# Reading an antibody interface with acylphosphatase

The target is acylphosphatase from Corynebacterium glutamicum, a small enzyme that hydrolyzes acyl phosphates. The site lies mostly on its beta strands and neighboring loops, and the binder is an antibody Fv with a heavy chain (HC) and a light chain (LC).

Target sequence: MEKVRLTAFVHGHVQGVGFRWWTTSQARELKLAGSASNLSDGRVCVVAEGPQTQCEELLRRLKENPSSYRRPGHVDTVIEQWGEPRDVEGFVER

Starting design: VH: EVQLVQSGAEVKKPGSSVKVSCKASGYTFSYSLISWVRQAPGQGLEWMGEIFPPLGVAYYAQKFQGRVTITADESTSTAYMELSSLRSEDTAVYYCARVGDDDRPGTYWGQGTLVTVSS VL: NFMLTQPHSVSESPGKTVTISCTRSSGSITSSSVQWYQQRPGSAPTTVIYRDSDRSSGVPDRFSGSIDSSSNSASLTISGLKTEDEADYYCQSLDVGTPYGVFGGGTKLTVL

Computed backbone of the complex, before any changes:
């Protein structure tokens, strides 16, 4: 399976509510590598690498309202970019 | 500590291009966005665009679309902003700024690069 | 797209309190975090407040940021004014439709 890299900038009430932990749990369930990071401007940057189908499913879970996966906080908008994998391992909060 | 060191001042003629560099240190370059902001003499701050270095895809303010190119080189931890078809109105101090994260919170600014466009 | 409107200038005496407003023209002020920057003449901006109310390292606690949803605005409040607080102050937020940074027009603070 060819890998892709998803980078998603998540806007909303997504800091201090468990959102990065939730994102990490979702990404690990989908067997994706990457990270979720709080930015000082209030965005969360989600990077995920793996099969395109799994990255697209993570993106769908980040975007859907209401969440069917008990996503904490509130997501207003997700701005995504797609790119080449960098072959990172594991998914971490950062 | 986070540092952003920009290239030196430039004097340019109308119609030419300028490329300003911004070398980052004190953090992992690939983990944060770099924004470019300019300030004309006596004026306020004006957002030009931003880049997330690993992707190489930049977003630009519509005013600069087609004239500005923002790039990043991860191997040298350096971001670049190139502005083409320069006019006298482009005379300004150009800043790079790093959007922080929980490890290095806040926004960190470069020292600024004066670009003077004169005929 | 939205604009952030700041008063052009404010002035107040040393030891007093000043509040600088930042009003969002469309959409909710709570849609994105608000940052505040200080710029002294001839210098690069520095961050005072990020995420609405968090102070940057080294910023005294007499600087505070707040959000007022009813007036759709953010505020920077500086108590115990000192002459070194004279500077231009800018608010900033993101337009979530495009990751477009929006700056307020800036406020010149004079301490008289």
């Amino acid at each position: 399976m060819e890998k892709v890299r998803l980078t998603a900038f998540v806007h909303g009430h997504v800091q201090g509510v468990g959102f990065r932990w939730w994102t990490t749990s979702q990404a690990r369930e989908l067997k994706l590598a990457g990270s979720a990071s709080n930015l000082s401007d209030g965005r969360v940057c989600v990077v995920a690498e793996g099969p395109q189908t799994q990255c697209e499913e993570l993106l769908r879970r980040l975007k859907e309202n209401p969440s069917s996966y008990r996503r904490p906080g509130h997501v207003d908008t997700v701005i995504e970019q797609w790119g080449e994998p960098r072959d990172v391992e594991g998914f971490v909060e950062r | 500590e986070v540092q952003l060191v920009q290239s030196g001042a430039e004097v340019k003629k109308p119609g030419s291009s300028v490329k300003v560099s911004c070398k980052a240190s004190g953090y992992t370059f690939s983990y944060s966005l770099i924004s470019w902001v300019r300030q004309a003499p006596g004026q306020g701050l004006e957002w030009m665009g931003e880049i997330f270095p690993p992707l190489g895809v930049a977003y630009y303010a519509q005013k600069f679309q087609g004239r500005v190119t923002i790039t990043a080189d991860e191997s040298t931890s350096t971001a670049y902003m190139e502005l083409s078809s320069l006019r006298s109105e482009d005379t300004a101090v150009y800043y790079c700024a790093r959007v922080g994260d929980d490890d290095r919170p806040g926004t960190y600014w470069g020292q600024g690069t004066l670009v003077t466009v004169s005929s | 797209n939205f604009m952030l409107t700041q008063p052009h200038s404010v002035s107040e005496s040393p030891g007093k309190t000043v509040t600088i407003s930042c009003t969002r023209s469309s959409g909710s002020i709570t849609s994105s975090s608000v940052q505040w920057y200080q710029q002294r003449p001839g210098s690069a901006p520095t961050t005072v407040i990020y995420r609405d109310s968090d102070r940057s390292s080294g910023v005294p606690d007499r600087f505070s940021g707040s959000i007022d949803s009813s007036s759709n605005s953010a505020s920077l409040t500086i108590s115990g004014l000192k002459t070194e607080d004279e500077a231009d102050y800018y608010c900033q937020s993101l337009d979530v439709g495009t990751p477009y940074g929006v700056f307020g027009g800036g406020t010149k603070l004079t301490v008289l």

Numbering runs sequentially along each chain and follows no antibody scheme. At the start, HC L33 and F52 lie against target F9, while HC E50, E74 and D102 form salt bridges with target R43, R86 and R20, respectively. CDR-H3 and the LC meet the target loop carrying S40 and D41.

All structures and outcomes here are computed, and none has been checked by experiment. Each mutant is built on, and compared with, the best design so far, called the working design.

## 1. HC P54Y and HC D103Y

What happens when tyrosines enter CDR-H2 and CDR-H3? The modelled interaction gets weaker, and the working design stays as it is.

HC P54 simply rests against target R86, whereas Y54 hydrogen-bonds to target R5, R86 and the E84 backbone. HC Y103 reaches target E93 and R94, where aspartate has no consistent partner. HC V99 loses its contact with target D41, but the contacts alone do not explain the setback.

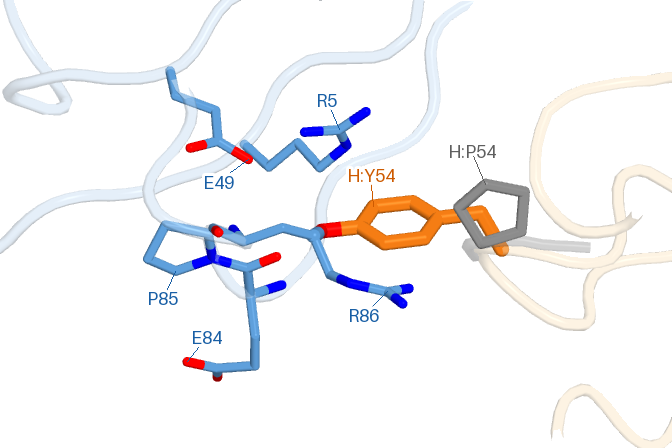
HC P54Y near target R5, E84 and R86, with the old side chain gray, the new one orange and target residues blue. Here and below, any dashes link polar atoms that lie close in one sampled model; a bond that most other predictions lack is treated as absent in the text.

## 2. HC G106F and LC V96S

How does phenylalanine in CDR-H3 fare alongside serine in CDR-L3? The pair is strongly disfavored by the calculation and is dropped.

In the working design, the HC G106 backbone hydrogen-bonds to target S40, and LC V96 touches target H11. The mutant cannot be placed reliably on the target. A ring replacing glycine may crowd the S40 loop, though that is an inference.

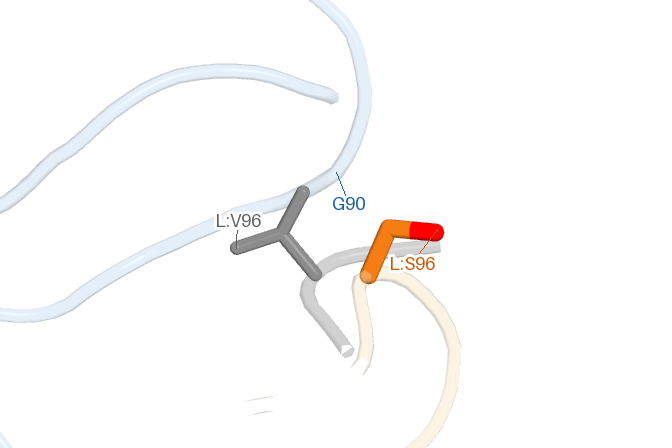
LC V96S near target G90, with the old binder overlaid on the new pose.

## 3. HC L33F and LC L94E

What if a CDR-H1 leucine becomes aromatic and a CDR-L3 leucine becomes acidic? Predicted affinity is far lower, so neither substitution is kept.

HC L33 ordinarily meets target F9, and LC L94 lies against target D41 and R43. No trustworthy pose emerges for the mutant. Glutamate could in principle pair with R43, but repulsion from D41 and the cost of burying a charge may outweigh that.

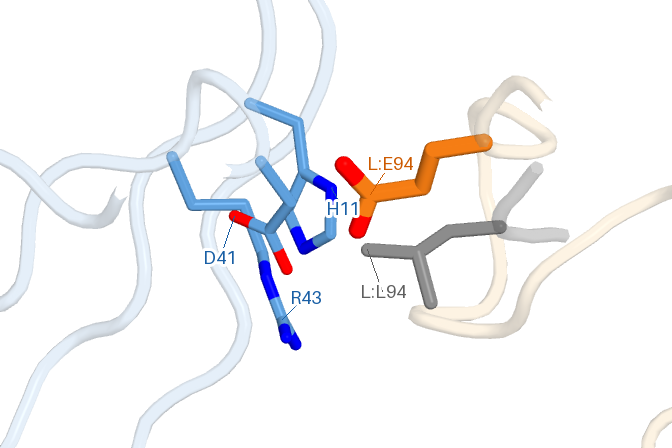
LC L94E beside target H11, D41 and R43.

## 4. HC Y59D and LC Q35Y

What comes of removing a tyrosine from CDR-H2 and adding one to CDR-L1? This mutant comes out far behind in the prediction and is set aside.

HC Y59 covers target I79 and hydrogen-bonds to target Q81, while LC Q35 sits against target D41. The new arrangement is too uncertain to read. Lost aromatic surface and crowding near D41 are both plausible causes.

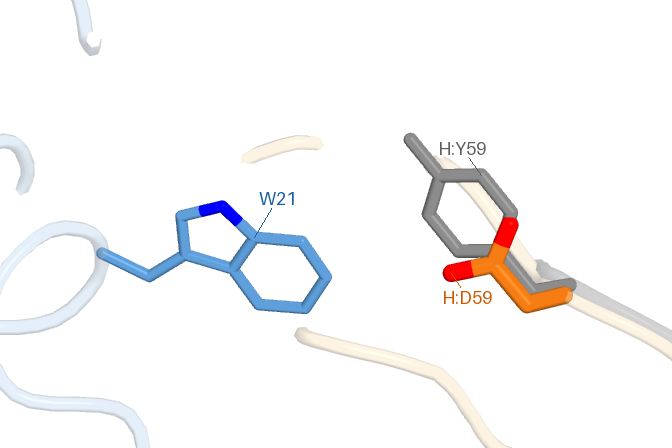
HC Y59D near target W21, with the old binder superimposed on the new pose.

## 5. HC P54D and LC V96S

How does aspartate in CDR-H2 combine with serine in CDR-L3? The mutant is predicted to bind far better and becomes the working design.

Where proline only leans on target R86, HC D54 forms salt bridges with target R5 and R86, and its backbone hydrogen-bonds to R86. LC S96 gives up valine's steady contact with target H11, and HC D102 stops packing against target N38. Charge pairing is the likely source of the gain, although it is not isolated. Since LC V96S also appears in mutant 2, suspicion there shifts toward HC G106F.

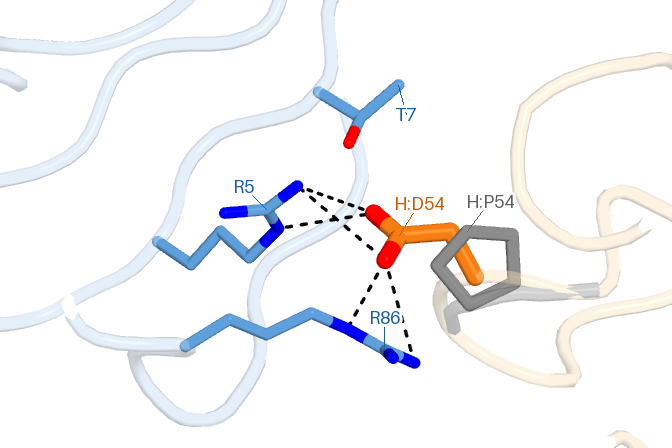
HC P54D with target R5, T7 and R86.

## 6. HC L33F and LC T30G

What does the CDR-H1 phenylalanine do when its partner is a glycine in CDR-L1? The modelled interaction gets slightly stronger, and both substitutions are carried forward.

HC F33 keeps leucine's contact with target F9 and extends to target L39 and R43, as suits a broader hydrophobic side chain. LC position 30 has no regular partner before or after. HC L55 also gains target F9, but HC F52 leaves target T7 and HC D102 loses its backbone hydrogen bond to target N38. The ring evidently can fit, which points to LC L94E as the likelier problem in mutant 3.

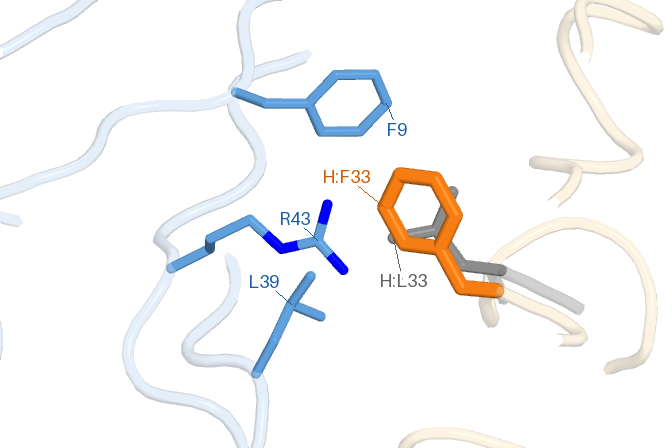
HC L33F with target F9, L39 and R43.

## 7. HC P105Q and HC G106Y

How does CDR-H3 respond to replacing its adjacent proline and glycine? Predicted affinity falls steeply, and the working design keeps both residues.

HC P105 only grazes target S40, while the HC G106 backbone hydrogen-bonds to it. The mutant has no dependable placement. Proline and glycine have unusual backbone preferences, so replacing them may reshape the loop.

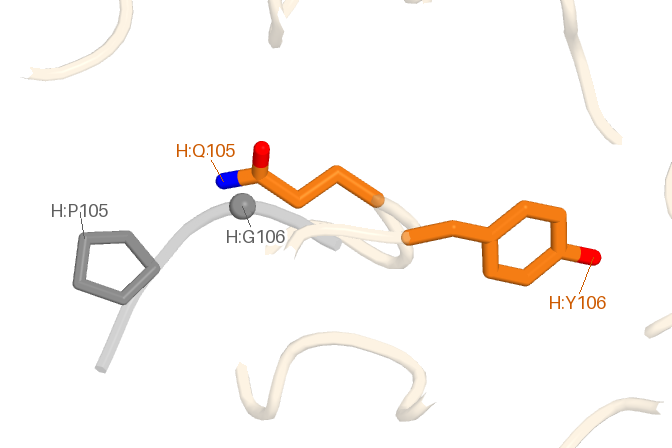
HC P105Q and G106Y, with the old binder overlaid on the new pose and no target residue near enough to draw.

## 8. HC D54S and HC L55S

What is the effect of neighboring serines in CDR-H2? The modelled interaction gets much weaker, so they are not adopted.

HC S54 still hydrogen-bonds to target R5 and R86 but cannot form aspartate's salt bridges. HC S55 hydrogen-bonds to target Q81 while giving up leucine's packing against target T7 and F9. Contacts with target S40 and D41 also thin out. Small polar groups appear to be poor replacements for charge and hydrophobic bulk here.

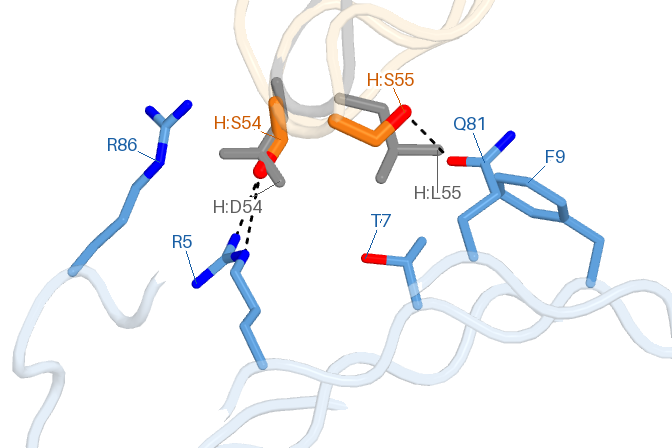
HC D54S and L55S among target R5, T7, F9, Q81 and R86.

## 9. HC F33A and HC D54S

And if that serine at HC 54 comes with alanine in CDR-H1? The calculation heavily disfavors the mutant, leaving the working design unchanged.

HC A33 barely reaches target R43 and loses the ring's contacts with target F9 and L39. HC S54 retains only a backbone hydrogen bond to target R86. Lost packing and lost salt bridges may both contribute.

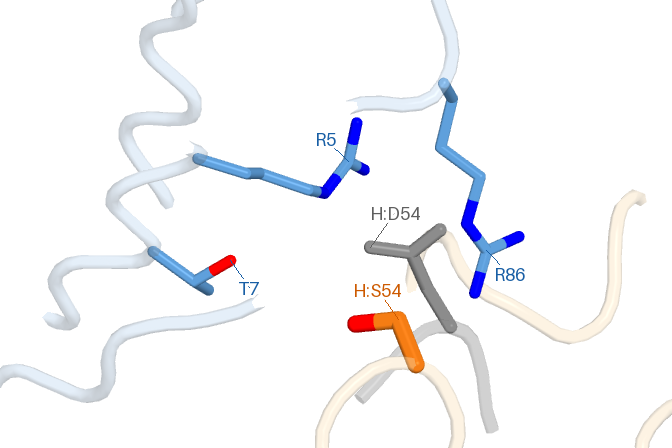
HC D54S facing target R5, T7 and R86.

## 10. HC E50R and HC V99L

Where do a charge reversal in CDR-H2 and a longer side chain in CDR-H3 lead? The mutant is predicted to bind far worse and is discarded.

HC E50 pairs with target R43, and HC V99 rests on target D41. No reliable complex shows what replaces those contacts. Arginine facing arginine would be expected to repel, though the leucine may also matter.

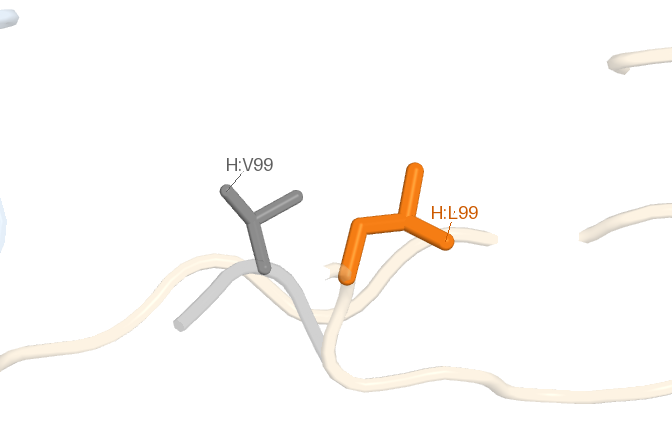
HC V99L, with the old binder laid over the new pose and no target residue within drawing range.

## 11. HC Y59L and LC S31Y

What about leucine in CDR-H2 together with tyrosine in CDR-L1? The pair lands far behind in the prediction and is not retained.

HC L59 loses tyrosine's hydrogen bond to target Q81 and finds no stable partner. LC S31 only skims target G12 and D76, whereas Y31 settles against target H13 and H74. Together with mutant 4, this suggests that HC Y59 matters, though neither mutant changes it alone.

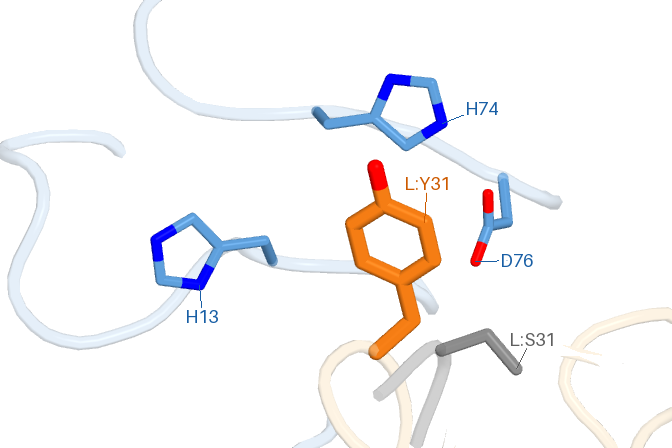
LC S31Y near target H13, H74 and D76.

## 12. HC G100A and LC R51S

How do an added methyl group in CDR-H3 and a shorter side chain in CDR-L2 play out? Predicted affinity is much lower, and the working design stands.

HC A100 preserves glycine's hydrogen bonds to target S40. LC S51 trades arginine's bonds to target Q15 and the L39 backbone for bonds to the S40 backbone. Elsewhere, HC E50 ends up close to the like-charged target D41. A strained fit is possible, but the contacts do not settle the cause.

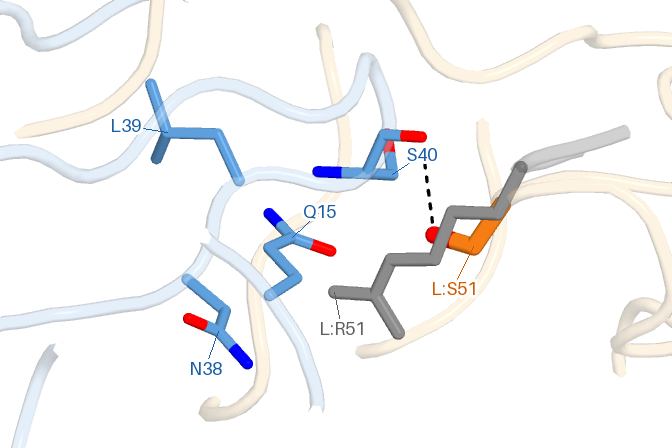
LC R51S with target Q15, N38, L39 and S40.

## 13. HC D101T and LC R51M

What if the same arginine becomes methionine while CDR-H3 loses an acid? Predicted affinity is about the same, so the working design is kept.

LC M51 replaces hydrogen bonding with packing against target Q15, S40 and G42. HC position 101 only brushes target N38, L39 and S40 with either side chain. A positive charge at LC 51 therefore seems dispensable, at least in this pairing.

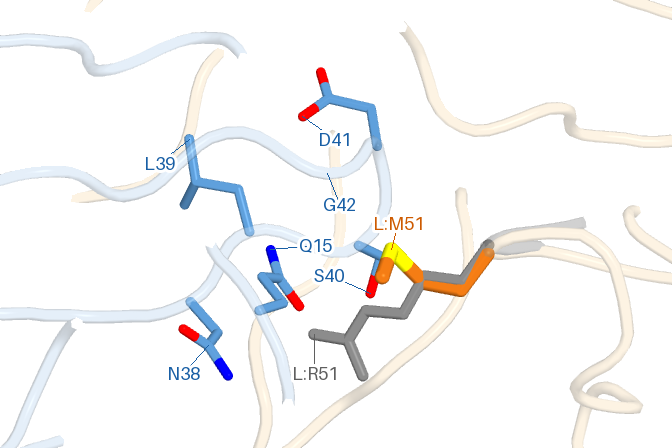
LC R51M beside target Q15 and the stretch from N38 to G42.

## 14. HC F52M and LC S33L

How does methionine in CDR-H2 fare with leucine in CDR-L1? The modelled interaction becomes far weaker, and both substitutions are left behind.

HC F52 lies on target F9 and C45, while LC S33 sits at the edge of target D41 and G42. The mutant's pose is unresolved. A flexible chain may fail to replace the flat ring, or leucine may crowd the target loop.

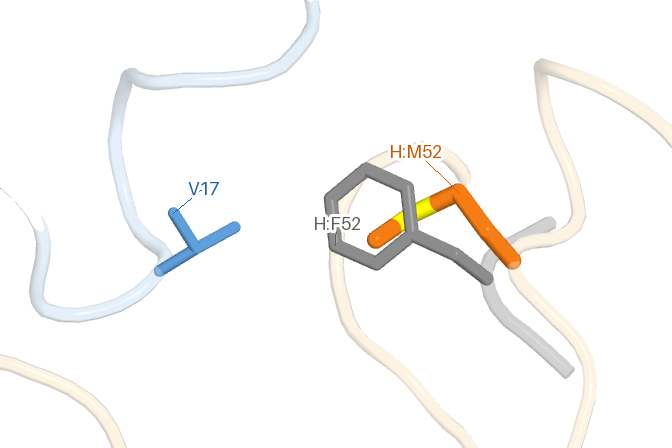
HC F52M near target V17, with the old binder superimposed on the new pose.

## 15. HC D54T and HC G106E

What follows when CDR-H2 loses an acid and CDR-H3 gains one? The mutant is sharply disfavored by the calculation and goes no further.

HC T54 hydrogen-bonds to target R86, but the salt bridges to target R5 and R86 disappear. HC E106 loses glycine's backbone bond to target S40, although the backbones of HC D101 and P105 now bond there. Lost charge pairing and a rearranged loop could each be costly.

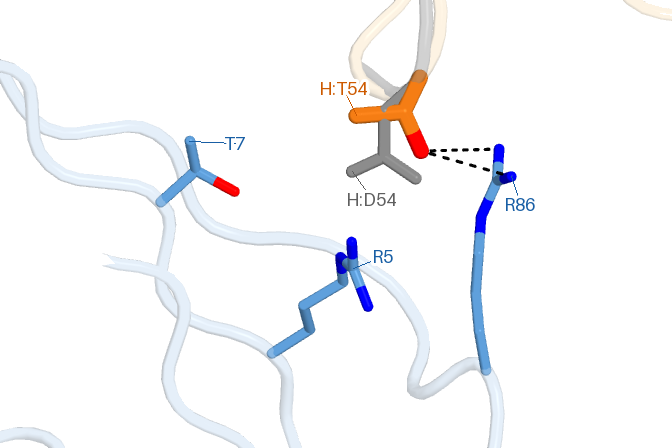
HC D54T alongside target R5, T7 and R86.

## 16. LC G97S and LC P99Q

How does CDR-L3 respond to replacing a glycine and a proline? This mutant comes out ahead in the prediction and becomes the working design.

Neither original residue holds a lasting contact. LC Q99 now packs against target F9, H11 and I79 and hydrogen-bonds to target H11 and R43, while LC S97 just reaches I79. HC Y59 also gains contact with target F9. Glutamine's length and polar tip seem well matched to this mixed surface, though serine may help shape the loop.

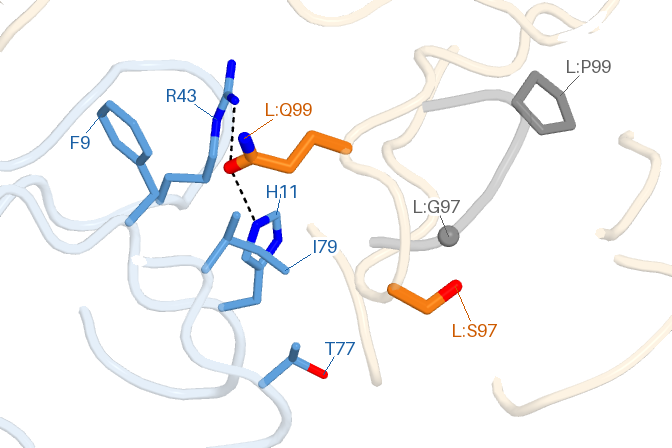
LC G97S and P99Q near target F9, H11, R43, T77 and I79, with the old binder overlaid on the new pose.

## 17. LC Y50N and LC S96I

What results from a smaller framework residue and a larger one in CDR-L3? The modelled interaction is essentially unchanged, and neither substitution is taken up.

LC N50 keeps little of tyrosine's contact with target S40. LC S96, which does touch target H11 in the current working design, becomes an isoleucine that also reaches target D76 and T77. The loss and gain may cancel, or both may be minor.

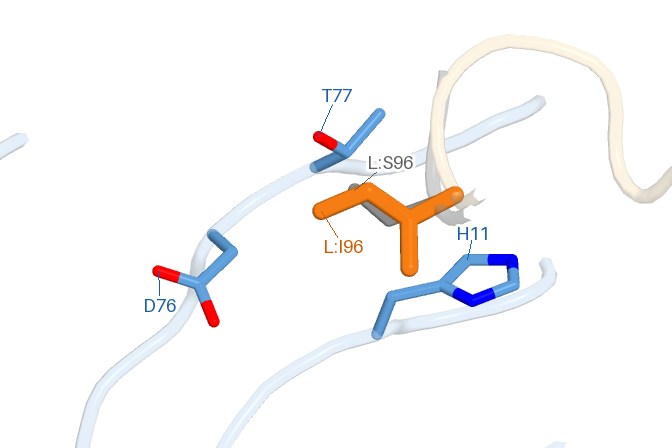
LC S96I with target H11, D76 and T77.

## What this target wants from a binder

The best design is mutant 16, which carries HC L33F and P54D with LC T30G, V96S, G97S and P99Q. It is predicted to bind far better than the start, with a confidently modelled interface.

Final design: VH: EVQLVQSGAEVKKPGSSVKVSCKASGYTFSYSFISWVRQAPGQGLEWMGEIFPDLGVAYYAQKFQGRVTITADESTSTAYMELSSLRSEDTAVYYCARVGDDDRPGTYWGQGTLVTVSS VL: NFMLTQPHSVSESPGKTVTISCTRSSGSIGSSSVQWYQQRPGSAPTTVIYRDSDRSSGVPDRFSGSIDSSSNSASLTISGLKTEDEADYYCQSLDSSTQYGVFGGGTKLTVL

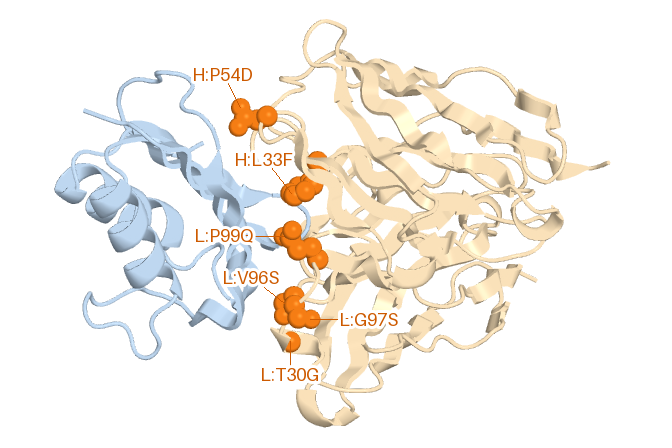
The whole final complex, with the target pale blue, the binder pale orange and side chains that differ from the start as orange spheres.

The predictions favor acids facing the target's arginines: HC D54 at R5 and R86, supported by HC E50 at R43, HC E74 at R86 and HC D102 at R20. Around target F9 they favor aromatic and hydrophobic side chains, supplied by HC F33, F52 and L55. Beside these belong residues that can both pack and hydrogen-bond, with HC Y59 reaching target Q81 and LC Q99 reaching target H11 and R43.

At the target's S40 and D41 loop, the favored designs keep glycine at HC 100 and 106 and leucine at LC 94. There appears to be more freedom at HC 101 and LC 50 and 96, and LC 51 accepts methionine.

Because substitutions come in pairs, individual blame remains an inference. Still, the predictions argue against larger residues at HC 106, a positive charge at HC 50, an acid at LC 94, a neutral replacement for HC D54, and removing the rings at HC 33, 52 or 59.